The target is the PhnB protein from Alphaproteobacteria.

Target sequence: MRAAPFLYFNGDCESALQFYQACGLGKIVELRRIEGTPLAERDGPAWNQKVLFSRFEGPGLRLCASDGADSEPMKGCAIFLEADDAGTAEKLFDALSAGGRITVAFKKQFWGDHYGNFTDKFGVQWAVGSAVKASE

Starting minibinder: SLAARQARAFRKTMKFLAADAEWMEKNLPASISRESAEGILHSLVYHYTKNMPLTKKARREINEIKKRIVDDLMALKAQ

In silico complex, binder last:
Amino acid sequence: MRAAPFLYFNGDCESALQFYQACGLGKIVELRRIEGTPLAERDGPAWNQKVLFSRFEGPGLRLCASDGADSEPMKGCAIFLEADDAGTAEKLFDALSAGGRITVAFKKQFWGDHYGNFTDKFGVQWAVGSAVKASE
Amino acid sequence: SLAARQARAFRKTMKFLAADAEWMEKNLPASISRESAEGILHSLVYHYTKNMPLTKKARREINEIKKRIVDDLMALKAQ
């Protein structure tokens, strides 16, 4: 059994996934549009080029995503990225948070780990930190 | 009545599930993975049903039917 977050966007799904790809998180491995599906008959032509279903895959990260006309803003959830070192974590934090809203600035926190969190420009919440060292 | 609306919502959902199953059989490639088939069917059903007045029992039954649709599709594509 494997789990993946399923993200519901309100028309921005493809743009968000392209942004994550540009940030180095992985690649869009599948993207299917609404046009020509049973959903197109229910939603109308404005949504034809929007995303019915997509998969995004990278090292340690799997996402599913789609567009919906009445999708609610994402709340109460974040994707937590643990990078191998603080430098990698800082670069991910800076890239993903661009144009978004930072809640906790990225820095070495009082408990010793580098950490920050934010809502990205598409409304997805992220936390980014350094990898926890084994057996420490 | 609420019960009447719930019964109509369930019947309408059953019609959409049948249409979704048929579309998937006709349009998805033989190489489709189970994960992708599950995600596609979820997206089709979710966007129709999320605001419908469906009971908890109806939603459980819909999920069982979704699983059967995917199982049948995967068996068909394996032939």
């Amino acid at each position: 059994m494997r789990a993946a977050p399923f993200l519901y966007f309100n028309g921005d799904c493809e743009s968000a996934l392209q942004f994550y790809q540009a940030c180095g998180l992985g690649k869009i491995v599948e993207l299917r549009r609404i046009e020509g599906t049973p959903l197109a008959e229910r939603d109308g032509p404005a949504w034809n080029q929007k995303v019915l279903f997509s998969r995004f895959e990278g090292p340690g990260l799997r996402l599913c995503a789609s567009d919906g006309a009445d999708s609610e803003p994402m709340k109460g959830c974040a994707i937590f990225l643990e990078a191998d070192d603080a430098g990698t974590a800082e670069k991910l934090f800076d890239a993903l948070s661009a144009g978004g809203r930072i809640t906790v600035a990225f820095k070495k926190q009082f408990w010793g780990d580098h950490y920050g969190n934010f809502t990205d420009k598409f409304g997805v919440q992220w936390a980014v930190g350094s990898a926890v060292k084994a057996s420490e | 009545s609420l019960a009447a609306r719930q019964a109509r919502a369930f019947r309408k959902t059953m019609k959409f599930l049948a249409a979704d199953a048929e579309w998937m059989e006709k349009n998805l490639p033989a190489s489709i993975s189970r994960e992708s088939a599950e995600g596609i069917l979820h997206s089709l059903v979710y966007h129709y049903t999320k605001n419908m007045p469906l009971t908890k029992k109806a939603r459980r039954e819909i999920n069982e039917i979704k699983k059967r649709i995917v199982d049948d599709l995967m068996a068909l594509k394996a032939q």

All structures here were computed rather than measured, and every effect on binding reflects how a structure prediction model judged the interface.

## S43H/H47K

The first mutant changed two residues in the binder's second helix. S43 had hydrogen-bonded to the backbone of target L52, while H47 lay against target L39 and bonded to S66 and the D67 backbone. The mutant ranked far worse than its parent, the starting design. The model could not place it reliably, so neither replacement could be singled out.

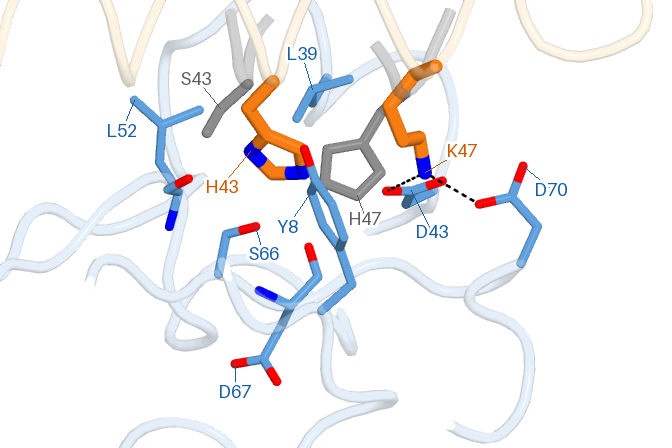
S43H/H47K near target L39, L52, S66 and D67, with old side chains gray, new ones orange and target residues blue. Each close-up shows one of several predicted models, with close polar atoms joined by dashes; the text counts only contacts that most of the models share.

## N51S

Binder N51, in a loop, only grazed target D70. With serine there, the ranking held about level. Serine made no lasting contact, suggesting that the original one mattered little, and the parent stayed.

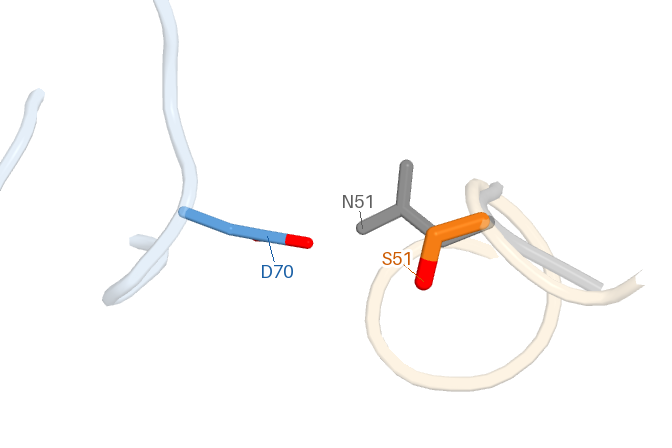
N51S beside target D70.

## I32T/S36K

The binder's loop residue I32 brushed target E30 and R32, and S36 in the second helix hydrogen-bonded to target E30 and R55. By the model, this mutant was far less likely to bind. No reliable placement emerged, so repulsion between the lysine and the target's arginines is only a guess.

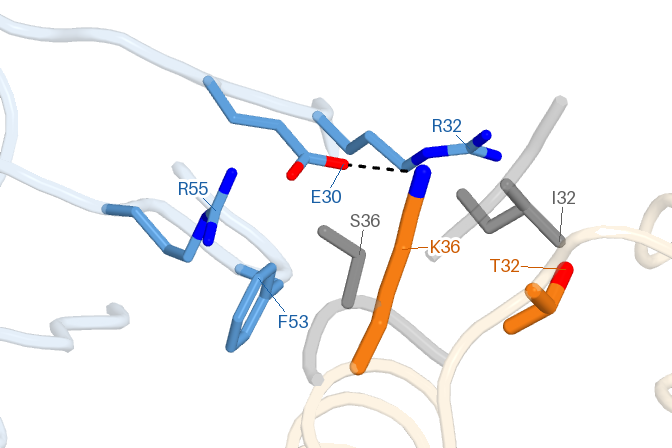
I32T/S36K with target E30, R32, F53 and R55.

## S36Y

Here binder S36, the partner of target E30 and R55, was replaced alone. The mutant ranked about the same and was not kept. Tyrosine rested against target E30 and F53, while the binder's first helix traded contacts with target R42 for new ones with P38 and L39. That packing may have offset the lost hydrogen bonds.

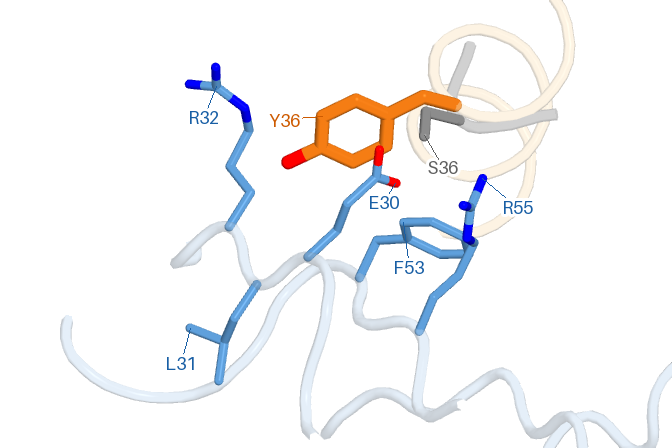
S36Y among target E30, R32, F53 and R55.

## L28M/S43R

Binder L28 lightly touched target R32 from a loop, and S43 sat against target L52. The modelled interface deteriorated. Methionine behaved much like leucine, but arginine reached target S66 and D67, while binder H47 lost its bond to S66 and Y46 left target Y8. The long side chain may have disturbed its neighbors.

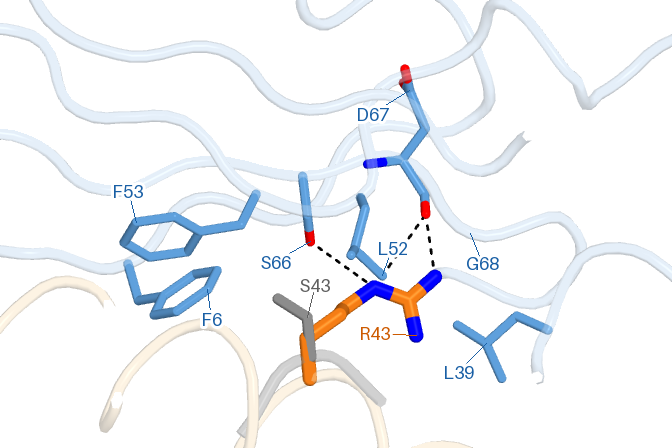
S43R with target L52, S66 and D67.

## Y46E

In the binder's second helix, Y46 leaned on target Y8. Replacing it with glutamate made a mutant that ranked worse. Glutamate found no stable partner, and binder H47 and K50 also lost contacts. The aromatic surface of target Y8 probably suits a ring better than a carboxylate.

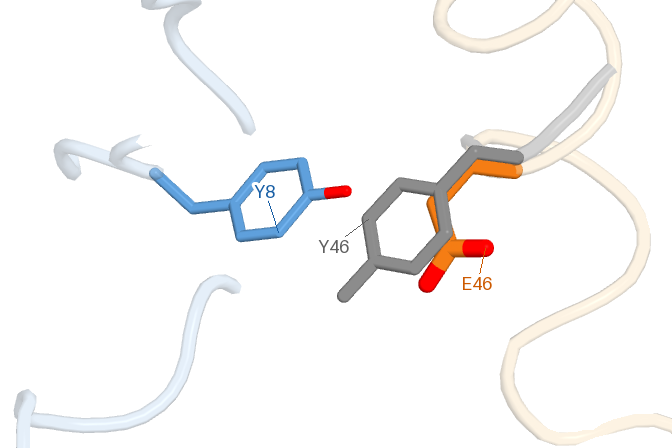
Y46E next to target Y8.

## Y46H/Y48E

Two binder tyrosines changed together: Y46, against target Y8, and Y48, against target R42. The modelled interface improved, and this mutant became the parent.

Histidine kept a ring on target Y8, while glutamate only skimmed target P38 and L39. Elsewhere, binder S43 gained a hydrogen bond to target S66 and K50 a salt bridge to target E72, although D20 lost its bridge to target R42. The benefit may have been indirect, and it cannot be assigned to either replacement alone.

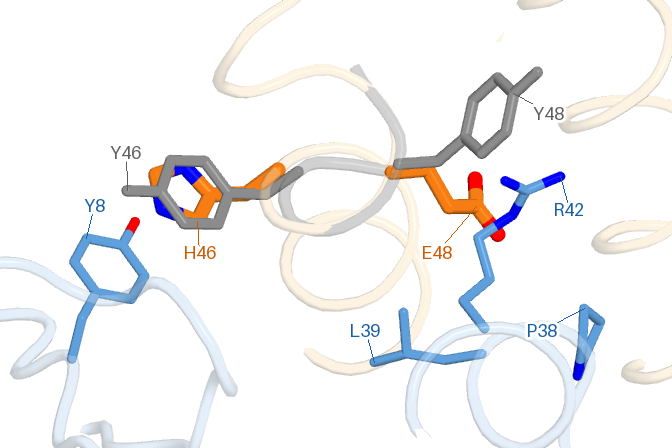
Y46H/Y48E with target Y8, P38, L39 and R42.

## W23L

W23, in the binder's first helix, covered target G36, T37 and P38 and hydrogen-bonded to the G36 backbone. The model judged the leucine mutant far less likely to bind. Leucine held no consistent contact, probably because it lacks both the broad ring and the NH donor of tryptophan.

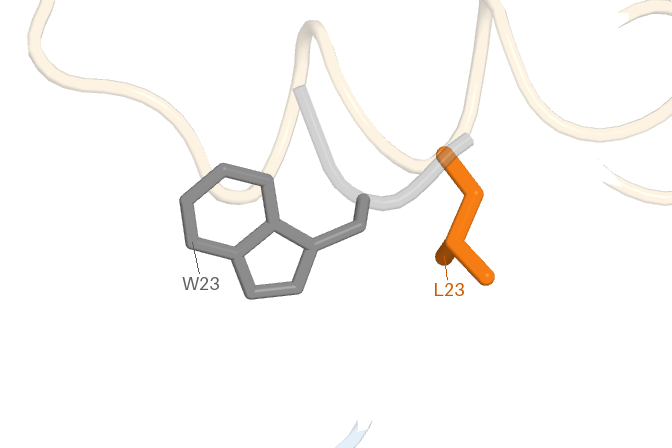
W23L, with the old binder overlaid on the new pose.

## S36Q

In this parent, binder S36 hydrogen-bonded to target E30. Glutamine ranked far worse. It still bonded to E30, and binder W23 merely lost its packing against target G36, so the contacts do not explain so large a drop. Nor does size alone, since tyrosine was tolerated in the earlier parent.

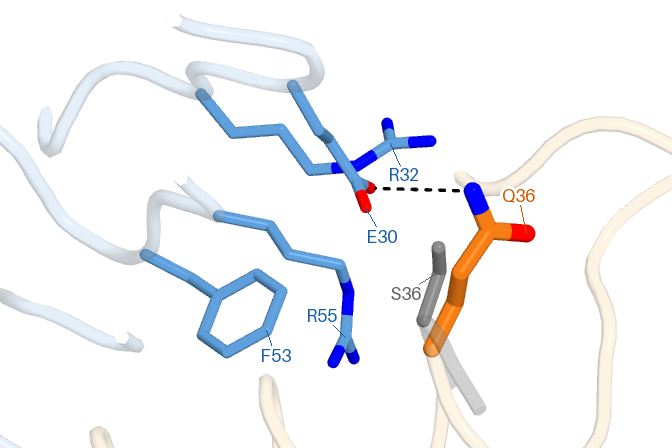
S36Q among target E30, R32, F53 and R55.

## D20S

Binder D20, in the first helix, now only brushed target P38. The serine mutant ranked better and became the parent. Serine touched P38 just as lightly, but binder F16 settled onto target P38 and L39, and L28 onto target R32. A small, uncharged residue may have let those hydrophobic side chains fit more closely.

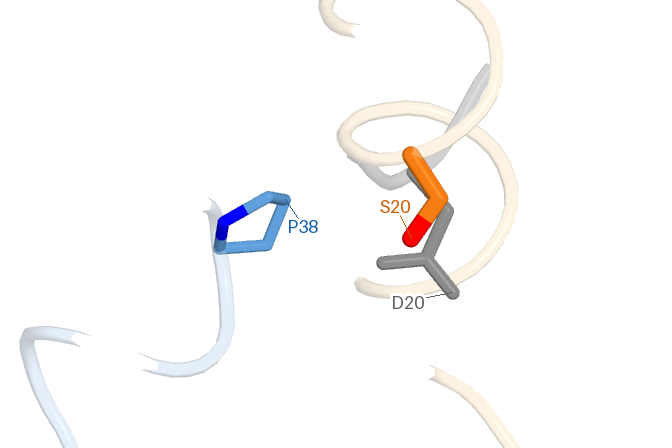
D20S near target P38.

## S43A/T55S

Binder S43 hydrogen-bonded to target S66 and the L52 backbone, whereas loop residue T55 had no regular partner. The ranking hardly moved, and the parent stayed. Alanine still nestled against target L52 without those bonds, suggesting that smallness mattered more here than the hydroxyl.

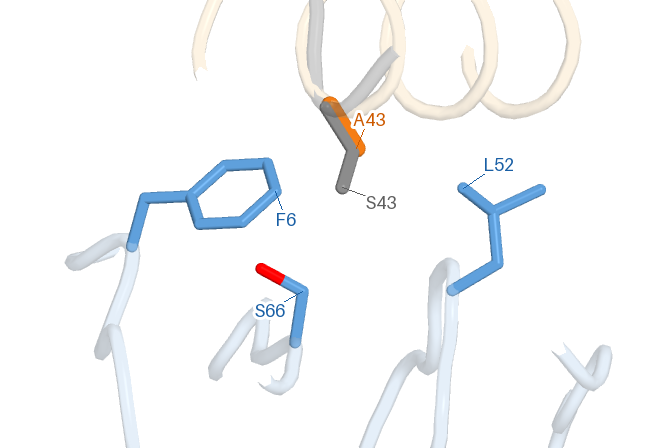
S43A with target F6, L52 and S66.

## K50L/N51G

At the end of the binder's second helix, K50 bonded to the backbone of target D70 and formed a salt bridge with E72. Neighboring N51 also bonded to D70. By the model, the mutant was about as likely to bind, and it was not kept. Only leucine's packing against D70 remained at these positions, but a new salt bridge from binder E48 to target R42 may have compensated.

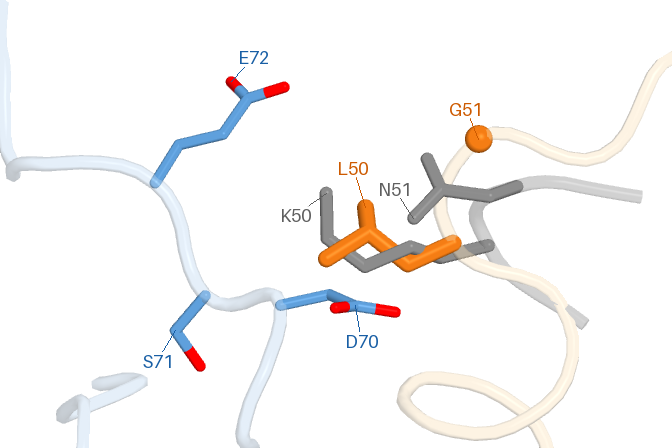
K50L/N51G beside target D70, S71 and E72.

## F16L/W23T

Binder F16 lay on target P38 and L39, and W23 along target G36 to P38. With both rings replaced, the modelled interface deteriorated sharply. Leucine kept only P38, while threonine touched T37 and P38 without the bond to G36. The smaller side chains probably covered this patch too poorly.

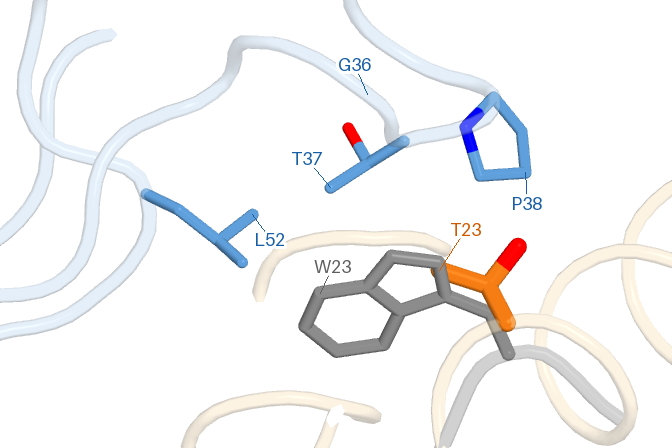
W23T with target G36, T37, P38 and L52.

## K50R

Binder K50, paired with target D70 and E72, became arginine. The ranking was essentially unchanged, so the parent stayed. Arginine preserved the hydrogen bond and salt bridge, as might be expected of another long, positive side chain.

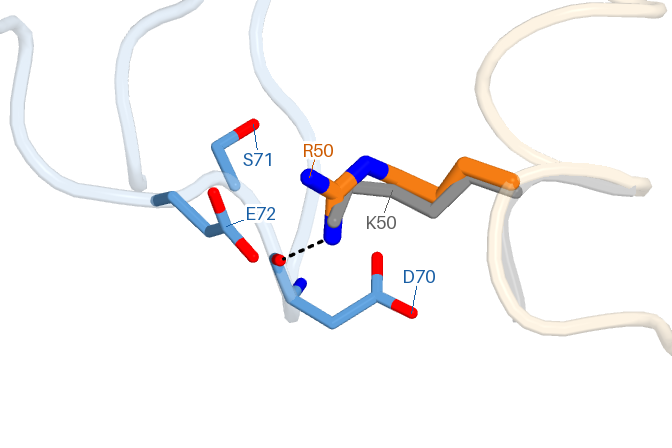
K50R beside target D70, S71 and E72.

## L28R

The binder's loop residue L28 rested against target R32. Arginine made the design less likely to bind, by the model. It formed no persistent contact, although binder P29 now met R32. Repulsion between the two arginines is a plausible cause.

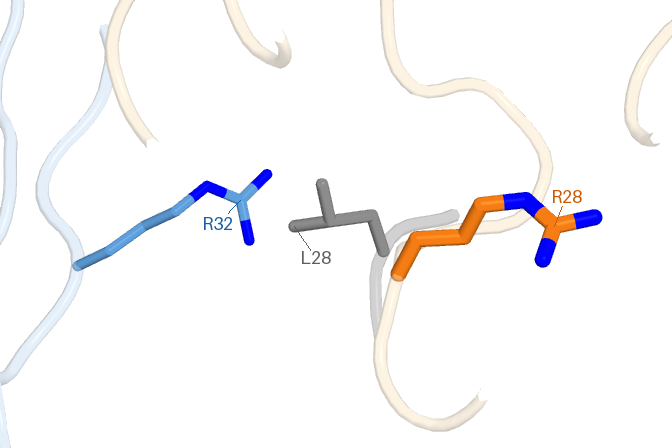
L28R near target R32.

## N51S in the current parent

Binder N51 now hydrogen-bonded to target D70, giving this replacement a different setting. The mutant ranked about level and was not carried forward. Serine only grazed D70, so the bond appeared dispensable.

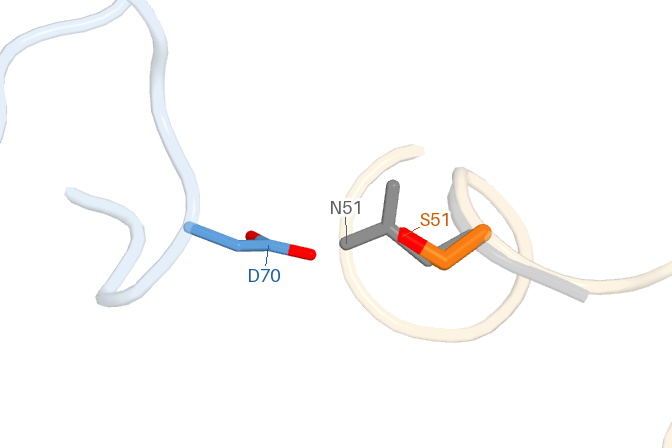
N51S next to target D70.

## F16E/L28F

Binder F16 covered target P38 and L39, and L28 met target R32. This mutant ranked far worse. The new phenylalanine kept the R32 contact, but glutamate only brushed target R42, and binder A19 and L44 lost their packing on P38 and L39, respectively. Putting a charge at that hydrophobic patch is the likelier cause, though it was not tested alone.

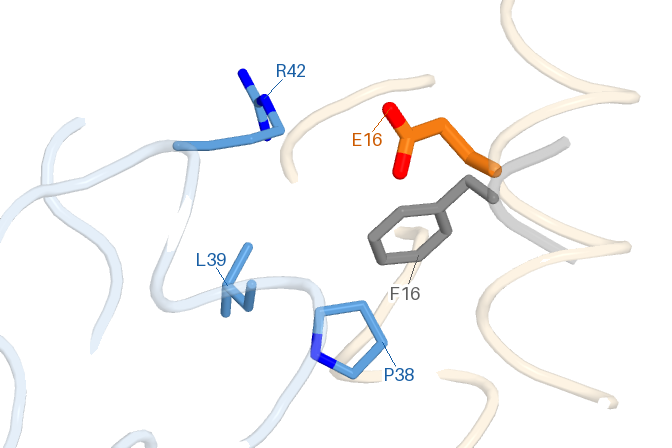
F16E with target P38, L39 and R42.

## S31D

Binder S31 sat in a loop with no stable target contact. Aspartate left the modelled interface much as it was, and the parent stayed. The new residue found no partner either, which probably explains the indifference.

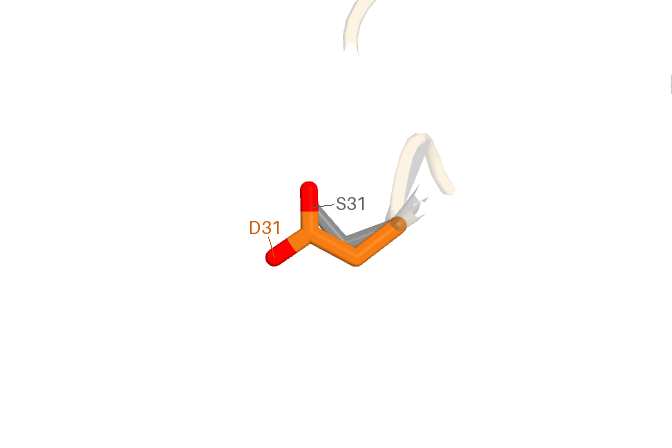
S31D in the binder.

## What the predictions favor

The best design was D20S/Y46H/Y48E, which ranked far better than the start and had a confidently predicted interface.

Final minibinder: SLAARQARAFRKTMKFLAASAEWMEKNLPASISRESAEGILHSLVHHETKNMPLTKKARREINEIKKRIVDDLMALKAQ

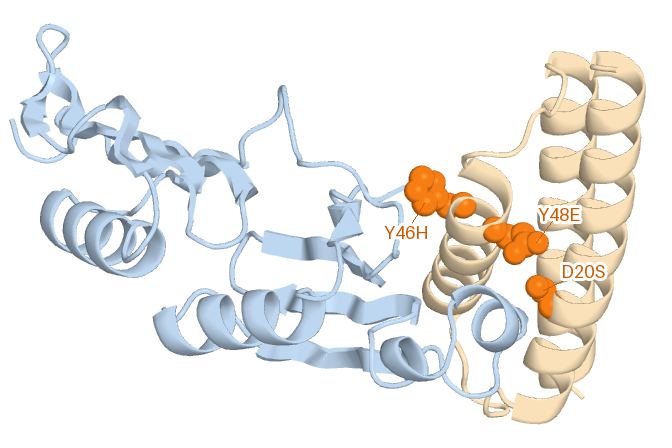
The final complex, with the target pale blue, the binder pale orange and side chains that differ from the start as orange spheres.

In the binder's first helix, the predictions favor large aromatics: F16 over target P38 and L39, and W23 along target G36 to P38. Every mutant that replaced either ranked far worse. Nearby, they prefer serine to aspartate at binder position 20, and leucine to arginine at 28, facing target R32.

In the second helix, they favor a small residue at 43 against target L52 and a ring at 46 against target Y8, with H46 and E48 the best pairing tried. Serine is the safest choice at 36, opposite target E30. H47 bonds to target S66 and D67 and seems worth keeping, though it was never replaced alone. Binder E35, I40, H42 and L44 also form part of the interface but went untested, while positions 31, 50, 51 and 55 tolerated the replacements tried.

The predictions argue against leucine at binder position 23, arginine at 28, glutamine at 36 and glutamate at 46. Less certainly, because the evidence comes from paired replacements, they also disfavor a charge at 16, lysine at 36 and bulk at 43.